The starting design was a 64-residue minibinder that laid its second and third helices against a largely helical face of its target, a YbgA family protein from Clostridium thailandense. Every structure and outcome described here was computed, and none was confirmed by experiment.

Target sequence: MIDKAERKRIEEEWAKYKYCIMERSYKFYKEISKSLSHSNISYEQFIGQINQFMSIKTDKSQILNTIYHVWGYFKKIASEEEKKQVLILINKYKNNQCSEREIKTLLYQYALKYNVTYLINSYYFNK

Starting binder sequence: PVISEEEMRRILEEAYRAGEFPHNALMEVLRARIGDEDAFVEVGLEAMRVDDEFDDAVEAAENQ

A model of the two together, with the target as the first chain:
Amino acid sequence: MIDKAERKRIEEEWAKYKYCIMERSYKFYKEISKSLSHSNISYEQFIGQINQFMSIKTDKSQILNTIYHVWGYFKKIASEEEKKQVLILINKYKNNQCSEREIKTLLYQYALKYNVTYLINSYYFNK
Amino acid sequence: PVISEEEMRRILEEAYRAGEFPHNALMEVLRARIGDEDAFVEVGLEAMRVDDEFDDAVEAAENQ
């Protein structure tokens, strides 16, 4: 049986994993999000699903889509120089001139600067 | 201008309706048309604003 505390634990852990899942498959991200809204799965079942999807390889299109979604936290508060820096890195990434890690490092710096706790606590940045 | 705001919106909308990633689609068009990094960044700043307006409009429509 799943109680409110277990459901809260699942939701908190999902918040930490969601961008990890999204960069592997936006489709699976949506499926898990919907499943959590409509089912009463256990923490063990939830983690089993997460582990299954974490084995899926990322690809450049999914990675870029996810970068944009994370950037969405900052796009209305970031300075023009910060927006330029992100655009430059995204373009370099598409040209194989920088890594995803470099972009994640920049986004994490923004999360710290703007105190976006949701992102600071995300496994997406893999500290 | 390399790309009008109206064309940017059309690209975003077409990708959205096709089930593709609108922001990725717009950025690919900009990359294809603009070779100069400084020019890409300046047009890209306008694209970010248009993306914001598009995202807001989609969110409003979905929430009704």

The binder's Phe21, in a loop, rested against target Tyr26, Ser61, Gln62 and Asn65. Helix 2 made mostly polar contacts through Asn24, Glu28 and Arg31. Along helix 3, Val41, Leu45 and Met48 covered a patch that included target Trp71, Leu87 and Ile88, while nearby acidic side chains paired with target lysines. Each variant was made from, and compared with, the best design up to that point, called the parent sequence.

## Variant 1: positions 31 and 48

Placing phenylalanine in place of both Arg31 and Met48 was predicted to help binding greatly. In helix 2, Arg31 had hydrogen-bonded to target Asn91 and Asn95, whereas Phe31 lay against Leu64, Ile90 and Lys94. In helix 3, Phe48 kept the methionine's contacts with target Trp71 and Leu87 and added Lys83 and Val86, and the binder shifted its seating. The rings probably covered this nonpolar surface better, although neither could be credited alone. Both were carried forward.

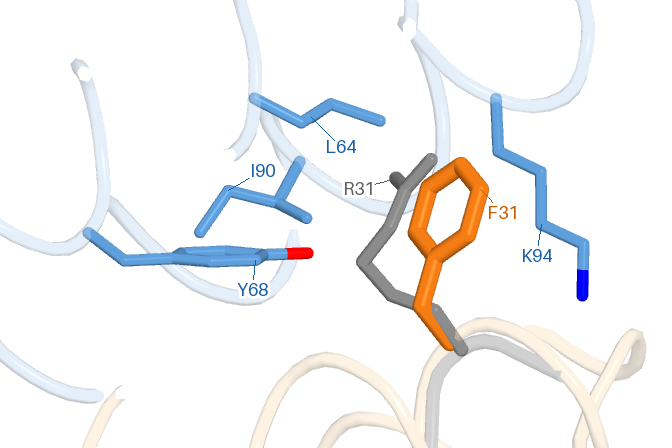
Binder Arg31 (gray, overlaid on the new pose) and Phe31 (orange) are shown with target Leu64, Tyr68, Ile90 and Lys94 (blue). Dashes in these pictures mark polar contacts in a single prediction; the discussion ignores those that don't recur across predictions.

## Variant 2: position 32

With isoleucine in place of Ala32, the binder's predicted hold on the target was much weaker. The alanine, in helix 2, had only grazed target Lys94. A branched side chain may have fitted poorly there, but the variant could not be placed reliably and was discarded.

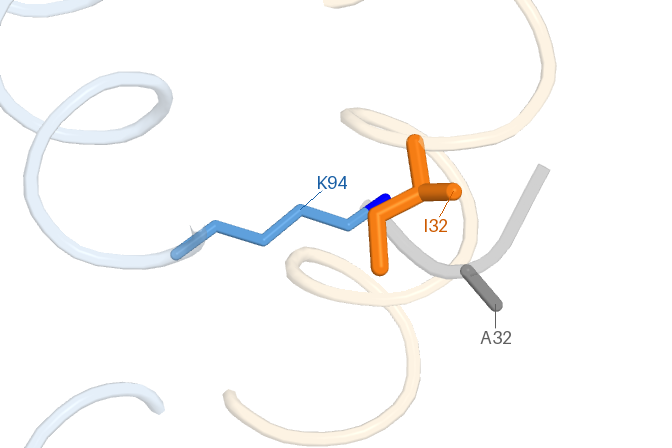
Isoleucine in place of Ala32 is overlaid on the parent pose beside target Lys94.

## Variant 3: positions 27 and 35

When leucine was introduced in place of Met27 and histidine in place of Gly35, the modelled complex was far weaker. Position 27, in helix 2, still touched target Tyr68, and position 35, in a loop, still skirted the interface. Binder Phe31, however, lost target Ile90, and both it and binder Asn24 lost hydrogen bonding. The local contacts did not explain this, and neither change was kept.

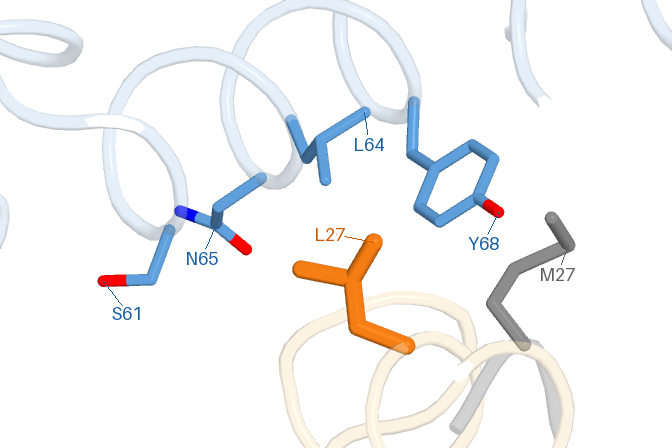
Leucine in place of Met27 appears with target Ser61, Leu64, Asn65 and Tyr68, the parent overlaid on the new pose.

## Variant 4: positions 35 and 52

Following the introduction of histidine in place of Gly35 and tyrosine in place of Asp52, the binder was expected to bind much more weakly. Asp52, in helix 3, had formed a salt bridge with target Lys76, which tyrosine could not replace, and the loop may have needed glycine's flexibility. No dependable structure emerged to test either idea, and the parent sequence stood.

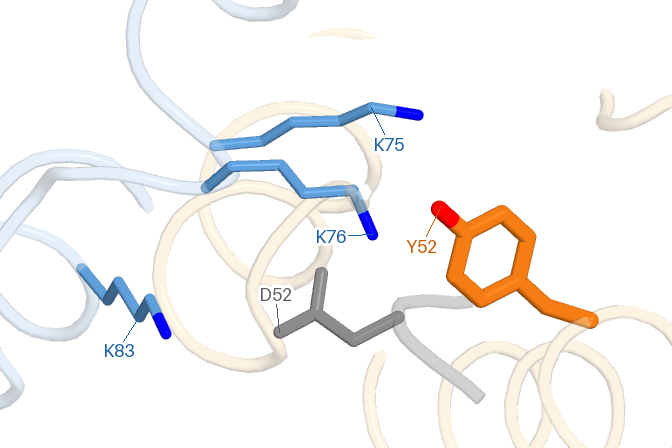
Tyrosine in place of Asp52 is overlaid on the parent pose near target Lys75, Lys76 and Lys83.

## Variant 5: position 28

For tyrosine in place of Glu28, the computed verdict was a large loss. The glutamate, in helix 2, had rested against target Tyr68. The variant's position on the target was too uncertain to reveal a cause, and Glu28 stayed.

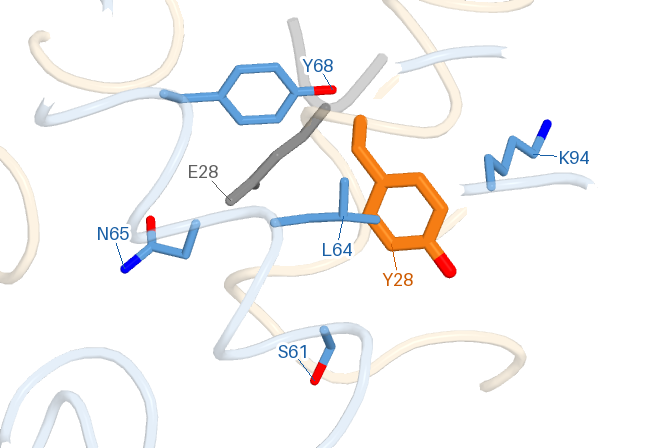
Tyrosine in place of Glu28 is shown with target Ser61, Leu64, Asn65, Tyr68 and Lys94.

## Variant 6: positions 40 and 56

In predicted binding, tyrosine in place of Phe40 and asparagine in place of Asp56 made the binder far inferior to the parent sequence. Both lay in helix 3. Tyr40 kept target Leu87 and Asn91 but lost Ile90, while Asn56 gave up a salt bridge to target Lys76. Either a hydroxyl near nonpolar surface or the missing charge could have been responsible, and both changes were dropped.

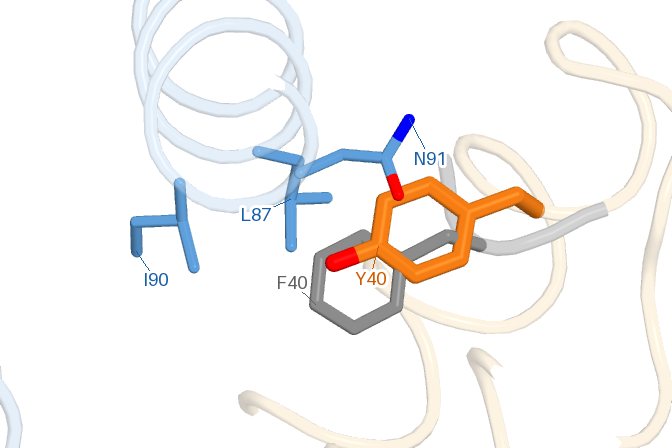
Tyrosine in place of Phe40 is shown with target Leu87, Ile90 and Asn91.

## Variant 7: position 23

Phenylalanine in place of His23 was predicted to help binding. The histidine, in helix 2, had touched target Trp71. The new ring instead met target Tyr68, as binder Phe21 now did too. This aromatic packing apparently outweighed the hydrogen bonds lost between binder Asn24 and target Asn65, and Phe23 joined the parent sequence.

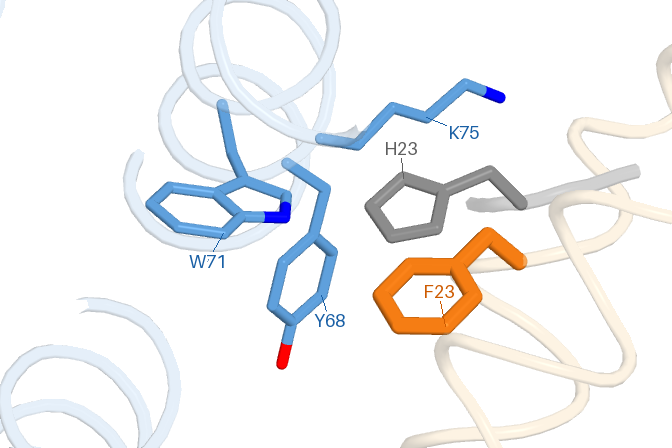
Phenylalanine in place of His23 is shown with target Tyr68, Trp71 and Lys75.

## Variant 8: positions 21 and 51

In the variant with asparagine in place of Phe21 and alanine in place of Asp51, the computed hold was much weaker. The loop traded ring contacts with target Tyr68 and His69 for a hydrogen bond to Asn65, and helix 3 lost a salt bridge to target Lys75. Either might have mattered, and the pair was rejected.

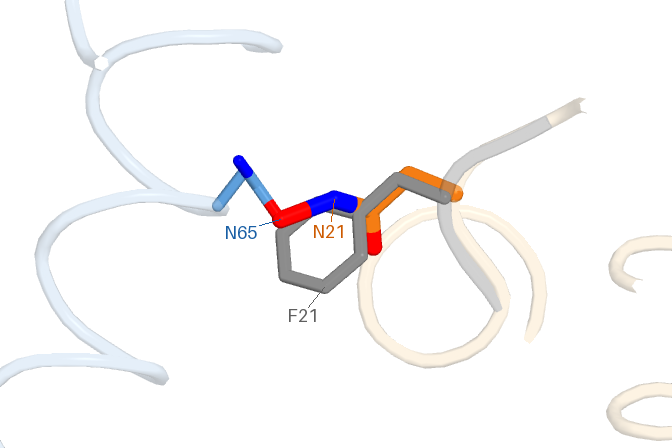
Asparagine in place of Phe21 appears beside target Asn65, the parent overlaid on the new pose.

## Variant 9: position 51

When alanine alone was introduced in place of Asp51, the modelled complex was about as tight as before. The salt bridge to target Lys75 disappeared with nothing replacing it, so it seemed dispensable. This pointed to the removal of binder Phe21 as the main cost in the previous variant. The parent sequence was retained.

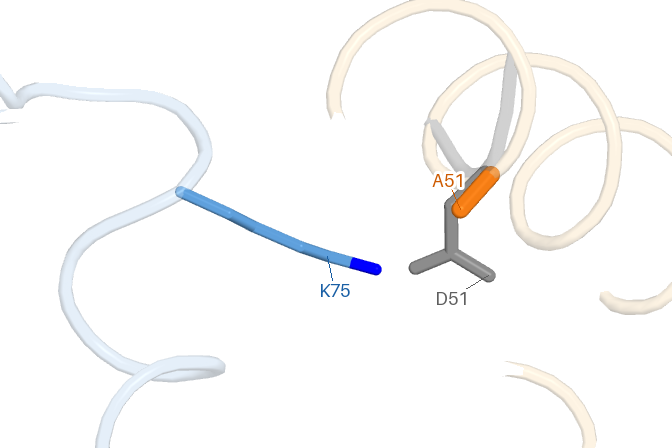
Alanine in place of Asp51 is shown beside target Lys75.

## Variant 10: positions 39 and 51

With glutamate in place of Ala39 and alanine in place of Asp51, the binder was predicted to bind more strongly. Ala51 merely brushed target Tyr68, and binder Phe21 moved back to target Tyr26, Gln62 and Asn65. Comparison with variant 9 implicated Glu39, yet this helix 3 position had no lasting target contact before or after. Long-range attraction to the lysine-rich face was possible, but the contacts gave no direct explanation. Both changes were carried forward.

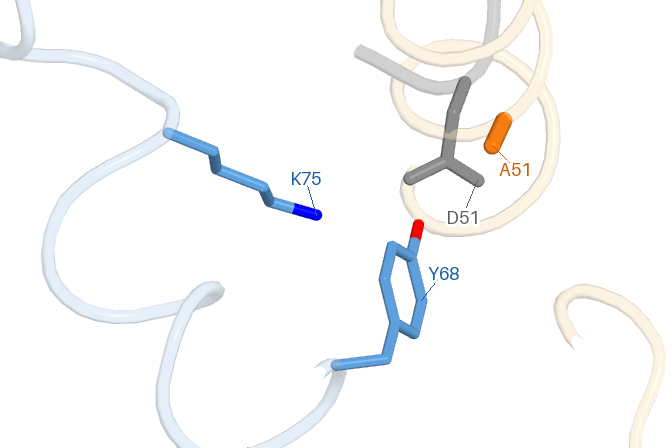
Alanine in place of Asp51 is shown with target Tyr68 and Lys75.

## Variant 11: positions 28 and 40

Arginine in place of Glu28, with valine in place of Phe40, gave a large predicted loss. Glu28 had by now paired with target Lys94, whereas the like-charged arginine found no steady partner. The smaller Val40 kept target Asn91 but no longer reached Leu87. The two effects could not be separated, and neither change was kept.

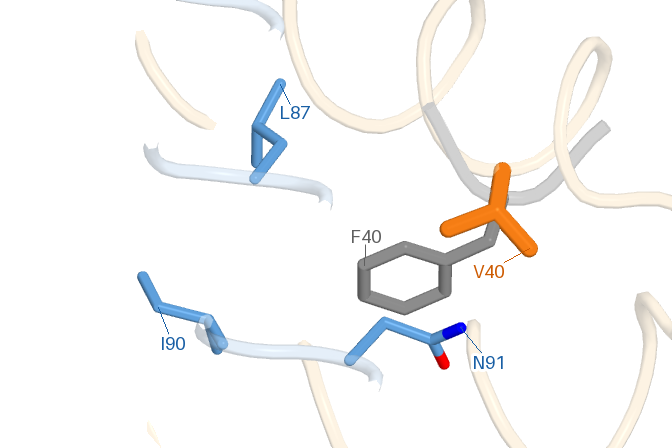
Valine in place of Phe40 is shown with target Leu87, Ile90 and Asn91.

## Variant 12: position 48

In expected binding, serine in place of Phe48 left the binder far below the parent sequence. The ring had nestled among target Tyr68, Trp71, Lys83 and Leu87, but serine scarcely reached Trp71 and Lys75, and the binder shifted. A small polar side chain presumably left this hydrophobic patch uncovered. Phe48 stayed.

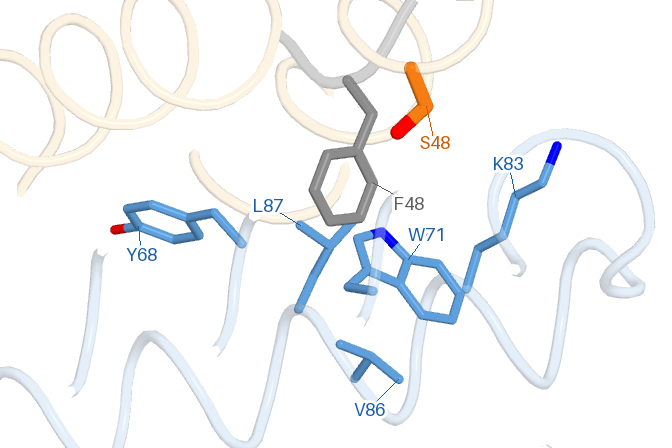
Serine in place of Phe48 is shown with target Tyr68, Trp71, Lys83, Val86 and Leu87.

## Variant 13: positions 21 and 51

Tyrosine in place of Phe21, with methionine in place of Ala51, was roughly neutral for predicted binding. Tyr21 preserved the ring's contacts and added a hydrogen bond to target Gln62, and Met51 leaned on target Tyr68, while binder Asp52 lost touch with target Lys75. The added contacts brought no clear advantage, and the parent sequence stood.

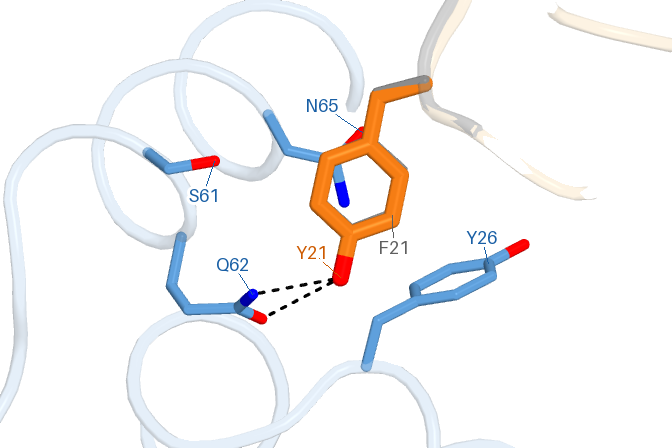
Tyrosine in place of Phe21 is shown with target Tyr26, Ser61, Gln62 and Asn65.

## Variant 14: positions 24 and 48

With aspartate in place of Asn24 and methionine in place of Phe48, the modelled hold was much weaker. Asn24 had hydrogen-bonded to the backbone of target Ser61 and Asn65, whereas Asp24 bonded to His69 in a shifted complex. Met48 lacked the ring's contact with target Tyr68. Losing either the amide's hydrogen-bond donor or the aromatic bulk could have unseated the binder, and both changes were dropped.

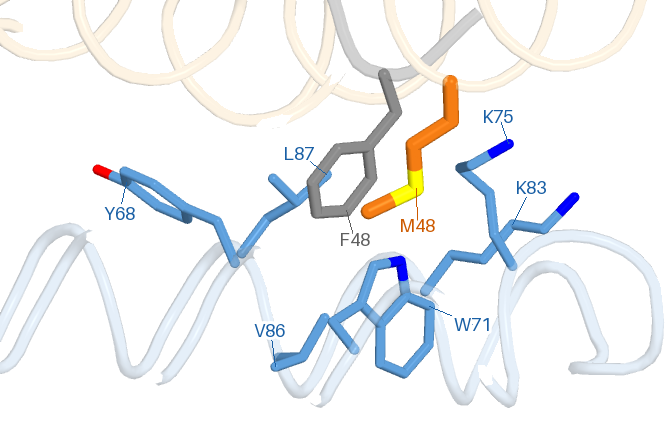
Methionine in place of Phe48 is shown with target Tyr68, Trp71, Lys75, Lys83, Val86 and Leu87.

## Variant 15: positions 44 and 45

When asparagine was introduced in place of Gly44 and phenylalanine in place of Leu45, the predicted complex was far weaker. In helix 3, Gly44 had lain just within reach of target Leu87, and Leu45 had fitted among target Glu80, Lys83, Lys84 and Leu87. Crowding was a plausible cause, although no trustworthy structure showed it. The pair was discarded.

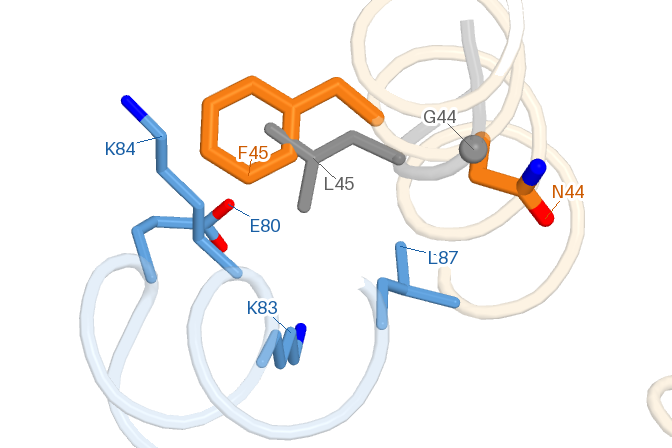
Asparagine in place of Gly44 and phenylalanine in place of Leu45 appear with target Glu80, Lys83, Lys84 and Leu87.

## Variant 16: position 40

Following a single change, valine in place of Phe40, the binder was expected to bind much more weakly. The ring had covered target Leu87 and Asn91, and valine, apparently too short, held neither. This change could therefore have sufficed for the loss in variant 11, leaving the effect of Arg28 unknown. Phe40 stayed.

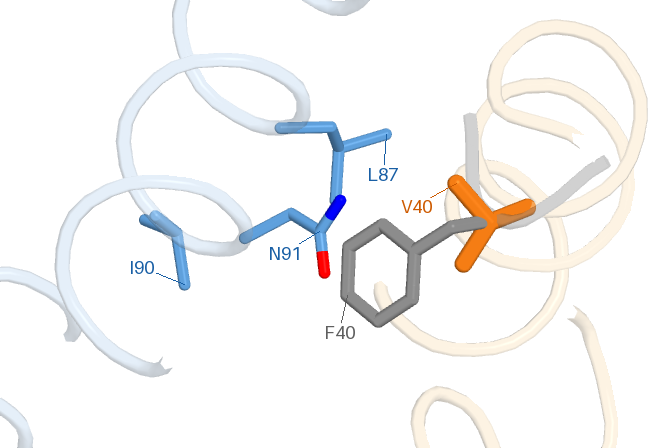
Valine in place of Phe40 appears beside target Leu87, Ile90 and Asn91.

## Variant 17: positions 42 and 45

For isoleucine in place of Glu42 and phenylalanine in place of Leu45, the computed verdict was a large loss. Glu42, in helix 3, had no persistent target partner in the parent sequence, whereas Leu45 was closely packed. As in variant 15, the binder could not be placed with confidence, which cast suspicion on the shared Phe45 without isolating it. Neither change was kept.

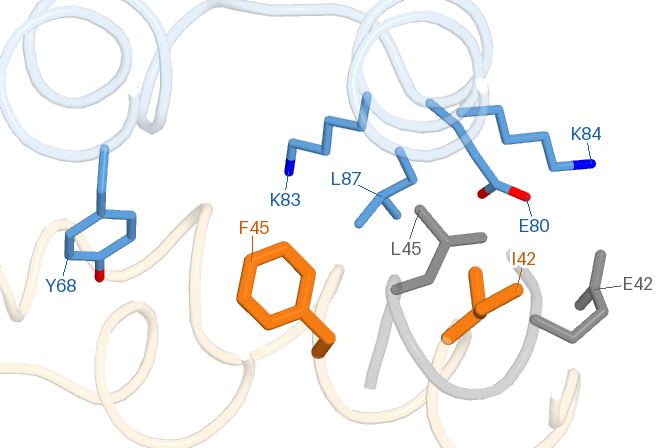
Isoleucine in place of Glu42 and phenylalanine in place of Leu45 are overlaid on the parent pose with target Tyr68, Glu80, Lys83, Lys84 and Leu87.

## The final design

The best design was variant 10, predicted to bind far better than the start. It carried Phe23, Phe31, Glu39, Phe48 and Ala51.

Final binder sequence: PVISEEEMRRILEEAYRAGEFPFNALMEVLFARIGDEDEFVEVGLEAFRVADEFDDAVEAAENQ

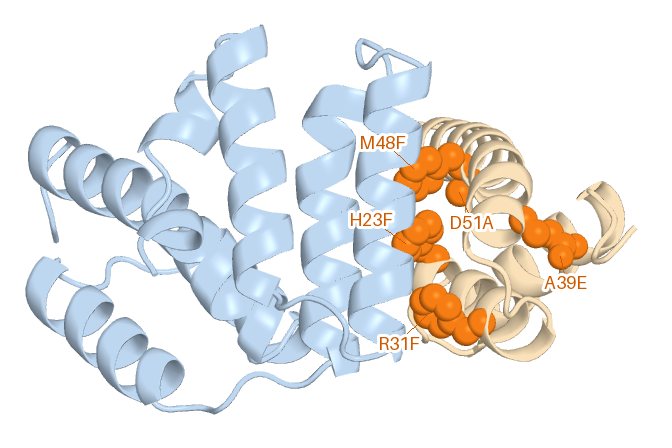
The final complex shows the target in pale blue and the binder in pale orange, with side chains that differ from the start as orange spheres.

The predictions favored a binder with an aromatic, nonpolar center: Phe23 against target Leu64 and Tyr68, Phe31 against Ile90 and Lys94, Phe40 against Leu87 and Asn91, and Phe48 against Trp71 and its neighbors, with binder Val41 and Leu45 alongside. Binder position 21 appeared to need a ring, either phenylalanine or tyrosine. Around this center, the favored design kept Asn24 for hydrogen bonds to the target backbone, and Glu28, Glu37, Asp55 and Asp56 opposite target lysines. Glu39 seemed to help indirectly, while the charge at position 51 was dispensable.

The predictions disfavored small side chains at binder positions 40 and 48, tyrosine at 28 and isoleucine at 32. On the weaker evidence of paired changes, they also argued against enlarging the binder's Gly35, Gly44 or Leu45.